# Fitting a helical minibinder to a polyketide cyclase

How does a small protein grip a surface that is mostly hydrocarbon, yet bordered by positive charges? This site on a polyketide cyclase from Pseudonocardiaceae presents leucines, valines, prolines and alanines on helices and loops, with arginines around them. A binder must cover the nonpolar groups while accommodating their polar neighbours.

All structures and binding changes here are a computational model's predictions, not observations.

Target sequence: MPRDSYRFRNVWTVRARADRVFAALVDVEGYPAWWPDVRAVRRIDGDSGDVLVRAVLPVALWLRLKRADEDPVAGRMRVAISGDLEGYSRAHLTQDGDVTVVRIDQDVELCKRSLLPFESLLRPVLRANHGAMMWRGQRGLRRHLA

Starting binder, with 65 residues and three helices: DEEFKELLEESKEKVKEHSDNEKLMEEFLKILEEFLEVVEDDEEMAKFVKRLIKFVKKELKKLRQ

A model of the two together, with the target as the first chain:
Amino acid sequence: MPRDSYRFRNVWTVRARADRVFAALVDVEGYPAWWPDVRAVRRIDGDSGDVLVRAVLPVALWLRLKRADEDPVAGRMRVAISGDLEGYSRAHLTQDGDVTVVRIDQDVELCKRSLLPFESLLRPVLRANHGAMMWRGQRGLRRHLA
Amino acid sequence: DEEFKELLEESKEKVKEHSDNEKLMEEFLKILEEFLEVVEDDEEMAKFVKRLIKFVKKELKKLRQ
Repeated sequence: MPRDSYRFRNVWTVRARADRVFAALVDVEGYPAWWPDVRAVRRIDGDSGDVLVRAVLPVALWLRLKRADEDPVAGRMRVAISGDLEGYSRAHLTQDGDVTVVRIDQDVELCKRSLLPFESLLRPVLRANHGAMMWRGQRGLRRHLA
Repeated sequence: DEEFKELLEESKEKVKEHSDNEKLMEEFLKILEEFLEVVEDDEEMAKFVKRLIKFVKKELKKLRQ
């Protein structure tokens, strides 16, 4: 059986201009300043970096993020994810008055070997944790750009 | 909040599906207890994890009787 995938959709609203929101989202090295669940970022090169996500301890997730697409005019970006998760994250930004609406789609598989024997038991826990992490991300970005 | 309630019920159902496997349940409980330390500053997530820990302990007690 292939590993189960996780598909997430989130909508963030941020009271800031779309170009500011886009700039913050593509600046992955800046994430630890406003997104509590992103604990460390190490740049590998201009398009990629390693990220430690602590929202799932005792099992740390080490992710490698690589820029796939960035289109600031269209307000679209995509990041390939590898490592302890495999897949991608996409965002589409639209301006609605004073508010930027960020539609975030993620499709990832869990690849951390120490968790795989427990994946069925962990699935709803990991989904709950992802929701909490995204809520904190939205709150953090709102404060960061206020 | 309602989403957390739904996910908690789903988690309990998954635990029941594995409730006859004592070793797996013990290892899962250990993971949950360590996870609680990580999320203790998130009130809603901590509540979720604590309730699930309590449920797993209840199932383990039944199994050992």

Each round makes replacements in the template, the best binder so far, and is compared with it.

## Round 1: L32A

Binder L32, in helix 2, only grazes target V125. Should we expect L32A to boost binding?

No, expect a steep decline. The model cannot place the variant reliably. So faint a contact hardly explains this; the leucine may support the binder's own fold. L32 stays.

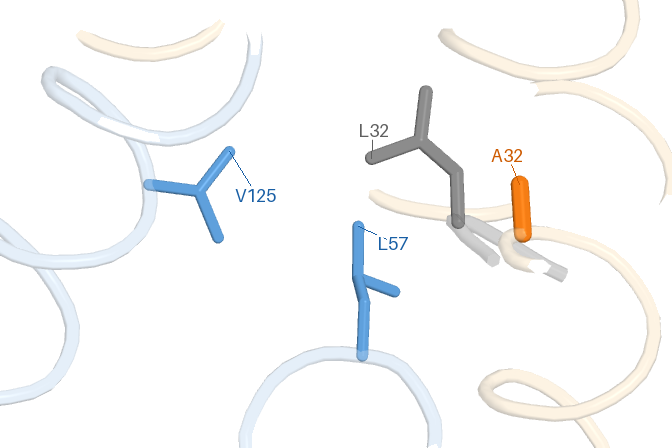
L32A beside target L57 and V125, with the old side chain gray, the new one orange and target residues blue. Throughout, dashed lines are the polar contacts of just the one model drawn; the description keeps to bonds found in a majority of the models.

## Round 2: F35Y

Binder F35, in helix 2, rests against target V56, V125 and N129. How does F35Y compare with the template?

Binding is likely improved. Tyrosine keeps those contacts, adds target L57 and hydrogen-bonds to N129, while binder F4 gains contact with target A128. A ring with a polar tip probably suits this mixed patch. F35Y enters the template.

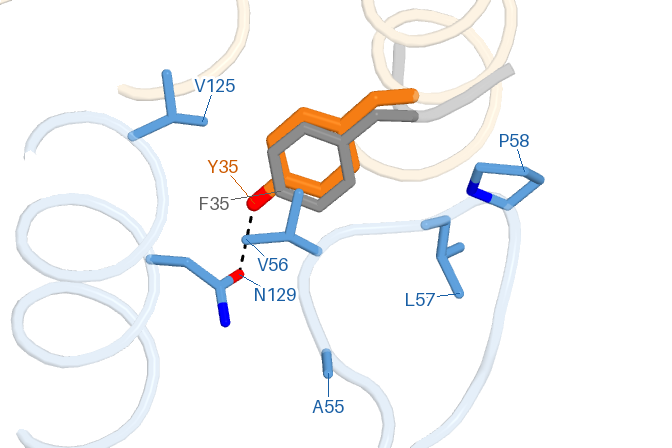
F35Y with target A55, V56, L57, P58, V125 and N129.

## Round 3: E10Q/F48G

Binder E10, in helix 1, touches target P124, and F48, in helix 3, covers target V125 and A128. Is E10Q/F48G better, worse or a tie?

Far worse, by prediction, with no dependable bound arrangement. Glycine removes a large nonpolar surface and tends to weaken helices, but the lost charge at position 10 could also matter. Neither replacement is kept.

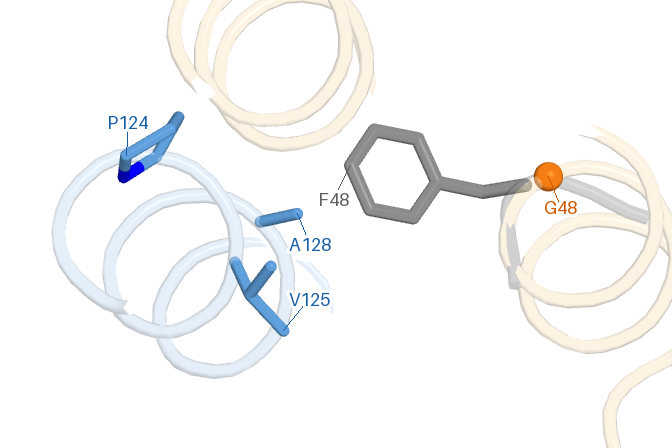
F48G, overlaid on the template's pose, with target P124, V125 and A128.

## Round 4: L24I

Binder L24, in helix 2, meets target F118 and L121. Does L24I improve recognition?

No, predicted recognition is about the same. Isoleucine keeps F118 but loses L121, suggesting some latitude in side-chain shape here. The template retains leucine.

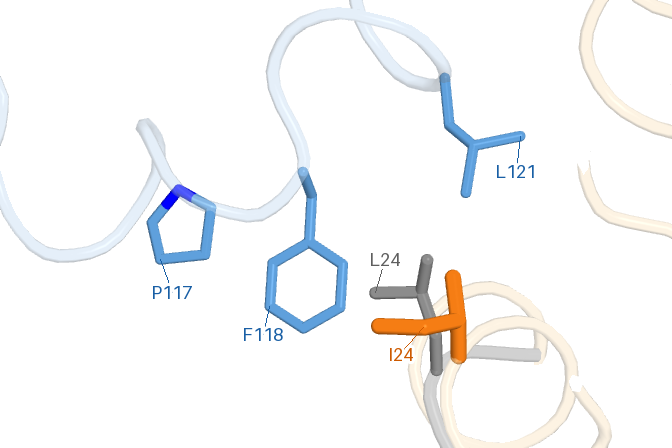
L24I with target P117, F118 and L121.

## Round 5: K14R

Binder K14, in helix 1, lies against target S120 and L121. What verdict does K14R earn?

Favourable; predicted binding goes up. Arginine hydrogen-bonds to target S120, including its backbone, and touches P124. The guanidinium group's multiple donors apparently outweigh any repulsion from nearby target R123. K14R is carried forward.

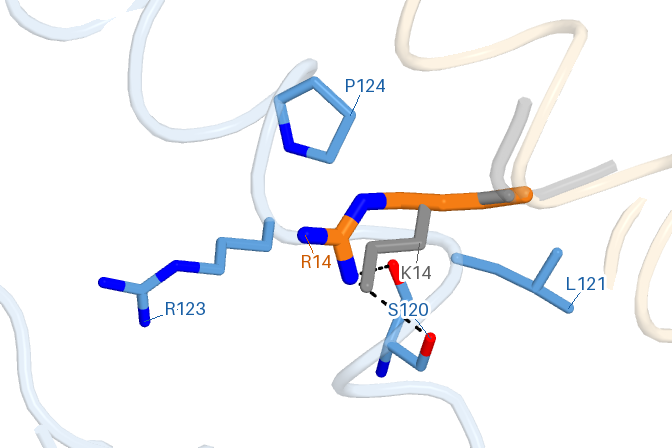
K14R with target S120, L121, R123 and P124.

## Round 6: E34R/D41E

Binder E34, in helix 2, brushes target P58, while D41, in a loop, forms a salt bridge with target R54. Should we expect E34R/D41E to boost binding?

No, expect essentially no change. R34 settles against P58, but E41 finds no lasting partner. A gain may offset a loss, or both may matter little. The template stands.

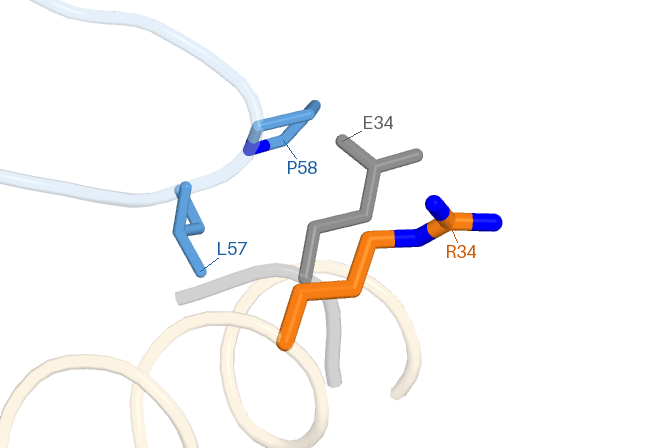
E34R with target L57 and P58.

## Round 7: E27K

Binder E27, in helix 2, leans on target F118. How does E27K compare with the template?

Binding is likely comparable. Lysine still meets F118, though binder I31 loses target P58. The contact probably uses the hydrocarbon stem that glutamate and lysine share, whatever the charge. E27 remains.

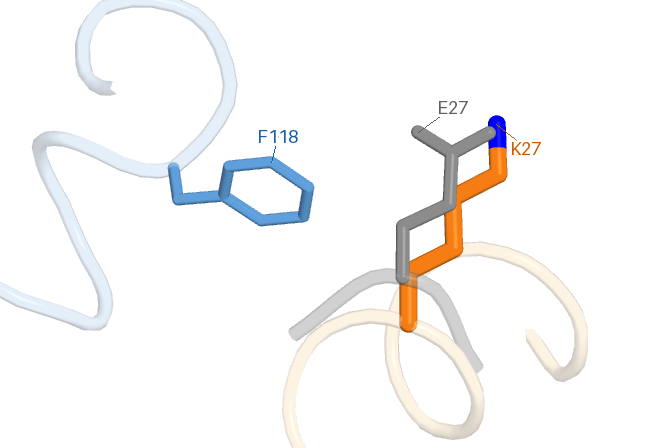
E27K with target F118.

## Round 8: F28W/D41G

Binder F28, in helix 2, sits against target L121 and L122, and binder D41 pairs with target R54. Is F28W/D41G better, worse or a tie?

Much worse, the model predicts. Tryptophan adds target F118 and V125, but G41 loses the salt bridge. Binder R14 also loses its bond to the target's S120 backbone, and binder H18 and I31 part from target L121 and P58, respectively. The bigger ring may push its neighbours away, although glycine's share is unknown. Both are dropped.

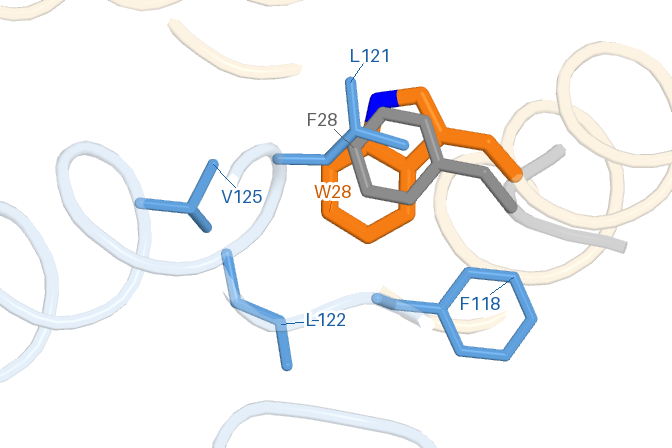
F28W with target F118, L121, L122 and V125.

## Round 9: E10F/F28T

Binder E10 touches target P124, and binder F28 meets target L121 and L122. Does E10F/F28T improve recognition?

No, predicted recognition worsens sharply, and the binder's placement becomes uncertain. Small, polar threonine probably covers the leucines poorly, but the new ring at position 10 may contribute. The template is unchanged.

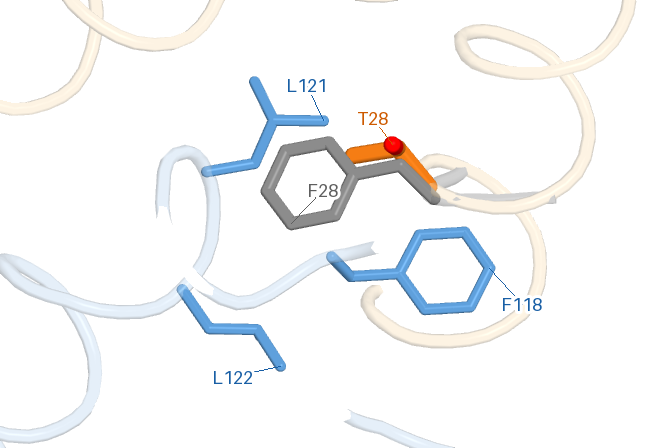
F28T, overlaid on the template's pose, with target F118, L121 and L122.

## Round 10: F28L

Here only binder F28 changes, at its contact with target L121 and L122. What verdict does F28L earn?

Strongly unfavourable; predicted binding falls, and no trustworthy complex emerges. Leucine is hydrophobic too, so the position seems to need phenylalanine's particular size and flat shape. F28 stays.

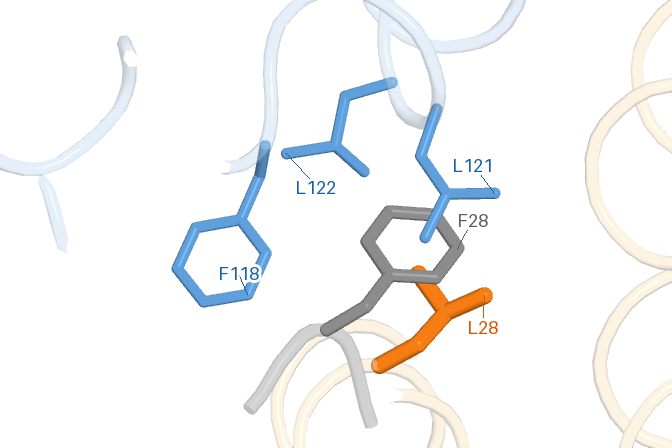
F28L with target F118, L121 and L122.

## Round 11: M45L

Binder M45, in helix 3, contacts target A128 and N129. Should we expect M45L to boost binding?

Yes, a boost is likely. Leucine touches the same residues, and binder I31 loses target P58, so the contacts do not explain the gain. Perhaps the less flexible side chain pays a smaller price for settling into place. M45L joins the template.

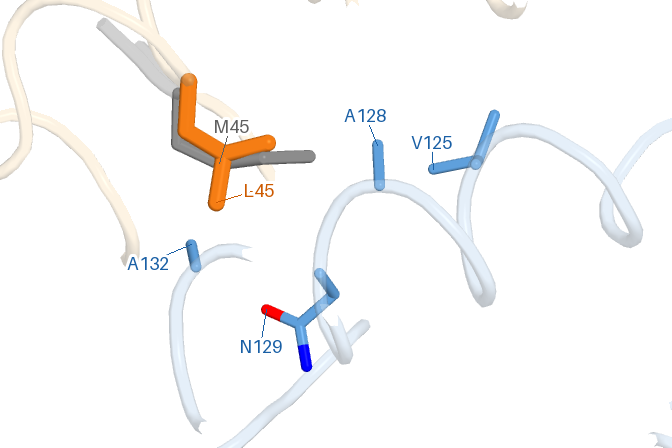
M45L with target V125, A128, N129 and A132.

## Round 12: S11Y

Binder S11, in helix 1, lies against target P124. How does S11Y compare with the template?

Binding is likely severely impaired. The model finds no convincing way to seat the variant. Where serine already reaches the target, a tyrosine ring probably lacks room. S11 is retained.

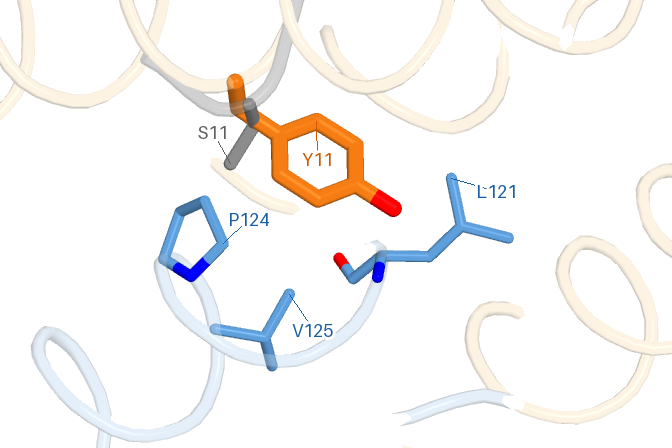
S11Y with target L121, P124 and V125.

## Round 13: L52N

Binder L52, in helix 3, makes only glancing contact with target V125. Is L52N better, worse or a tie?

Far worse in the prediction. Asparagine has no sustained contact with the target, the binder shifts, and its D41 loses the salt bridge to target R54. A polar group here may disturb the binder's hydrophobic core. L52 stays.

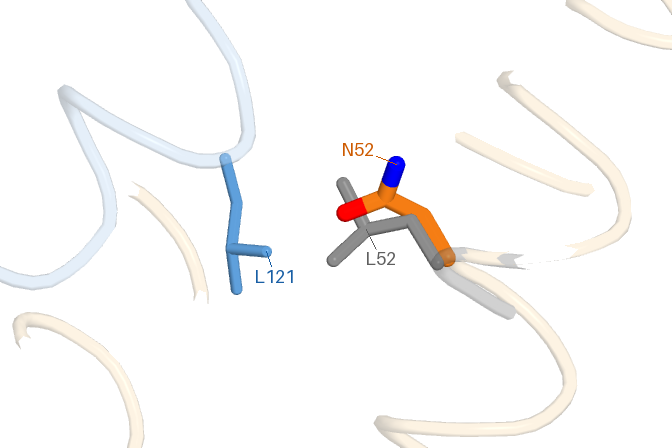
L52N with target L121, the old binder overlaid on the new pose.

## Round 14: Y35Q/F48L

Binder Y35 contacts target V56, V125 and N129, hydrogen-bonding to the last, while binder F48 covers target V125 and A128. Does Y35Q/F48L improve recognition?

No, predicted recognition is much poorer, with no reliable placement. Removing both rings probably leaves the region around V125 poorly covered, though their separate effects are unknown. Neither replacement is adopted.

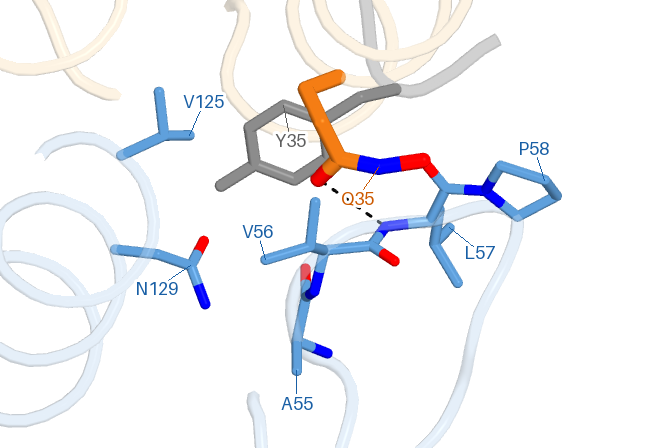
Y35Q with target A55, V56, L57, P58, V125 and N129.

## Round 15: F28E

Binder F28 lies against target L121 and L122. What verdict does F28E earn?

Very unfavourable; predicted binding goes down, and the model cannot settle on a complex. Glutamate lacks the ring's shape and would probably bury a charge against leucines, which offer it no partner. F28 remains.

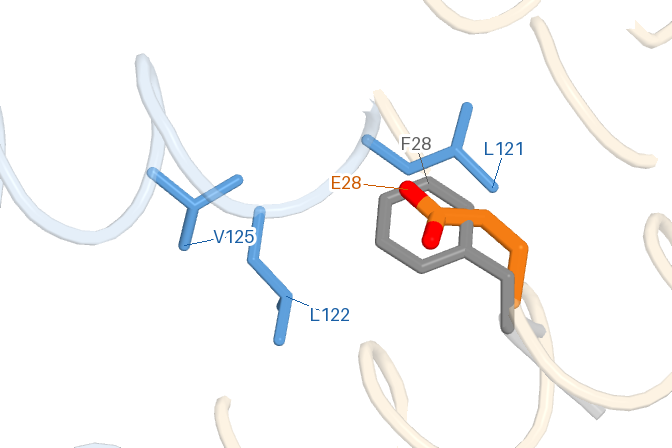
F28E, overlaid on the template's pose, with target L121, L122 and V125.

## Round 16: R14L

Binder R14 hydrogen-bonds to target S120 and lies along P124 and the similarly charged R123. Should we expect R14L to boost binding?

No, expect a large decline. Leucine keeps only P124. As with K14R, the hydrogen bonds appear to count for more than any repulsion. R14 is kept.

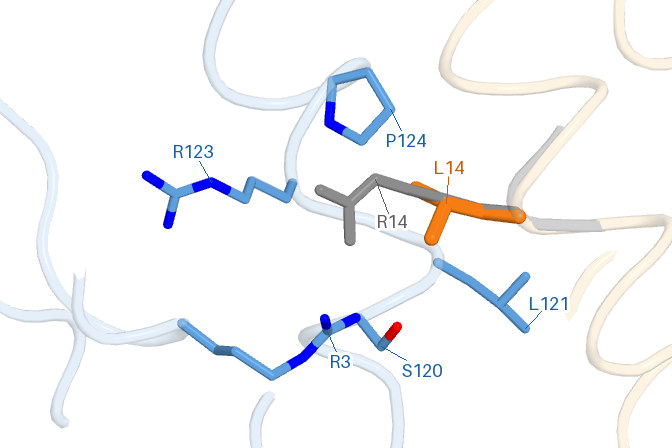
R14L with target R3, S120, L121, R123 and P124.

## Round 17: E3F/F4Y

At the start of helix 1, binder E3 has no persistent target partner, and binder F4 touches target A128. How does E3F/F4Y compare with the template?

Binding is likely improved. F3 reaches target A128, G131 and W135, and Y4 meets A128 and W135. Binder L45 exchanges target N129 for A132, while binder S11 loses target P124. Tiny alanine and glycine probably let the rings approach closely and cover the tryptophan. Both replacements are kept, and the credit belongs to the pair.

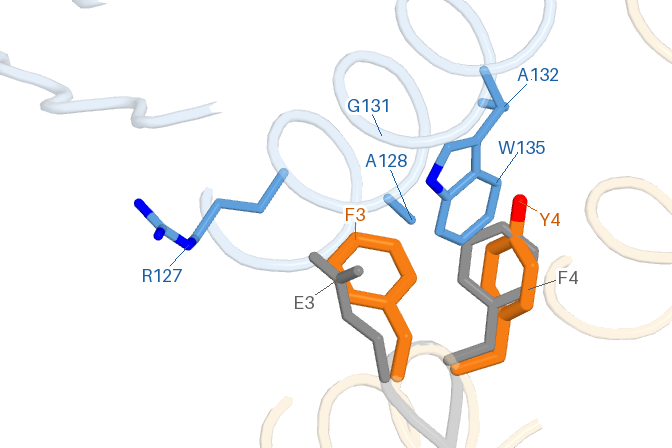
E3F/F4Y with target R127, A128, G131, A132 and W135.

## The resulting design

The best design carries E3F/F4Y/K14R/Y35 in place of the original residues, along with M45L. It is predicted to bind far better than the starting binder, and its interface is modelled with confidence.

Final sequence: DEFYKELLEESKERVKEHSDNEKLMEEFLKILEEYLEVVEDDEELAKFVKRLIKFVKKELKKLRQ

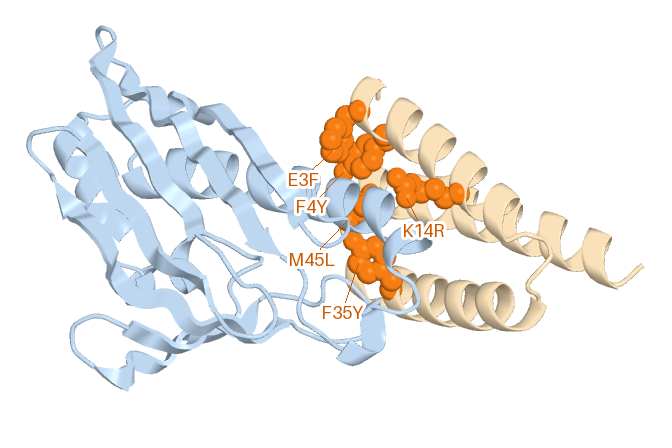
The final complex, with the target pale blue, the binder pale orange and side chains that differ from the start as orange spheres.

## What this target wants

The predictions favor a nonpolar centre with a close fit. Binder position 28 prefers phenylalanine against target L121 and L122. Binder F48 covers target V125 and A128, although it was never changed alone. Leucine suits binder position 45, and the aromatic pair at 3 and 4 extends coverage to target W135. Binder L7, never varied, lies over target P124, R127 and A128.

At the borders, the predictions favor side chains that combine packing with hydrogen bonding: binder Y35 for target N129, and binder R14 for target S120. Binder D41 and D42 pair with target R54 and R136, though their individual worth is untested. Binder position 24 tolerates isoleucine, and 27 tolerates either charge.

The predictions argue against bulk at binder position 11, an aliphatic or charged residue at 28, and loss of the hydrogen-bond donors at 14. They also favor keeping binder L32 and L52, which scarcely meet the target but may hold the binding helices in shape.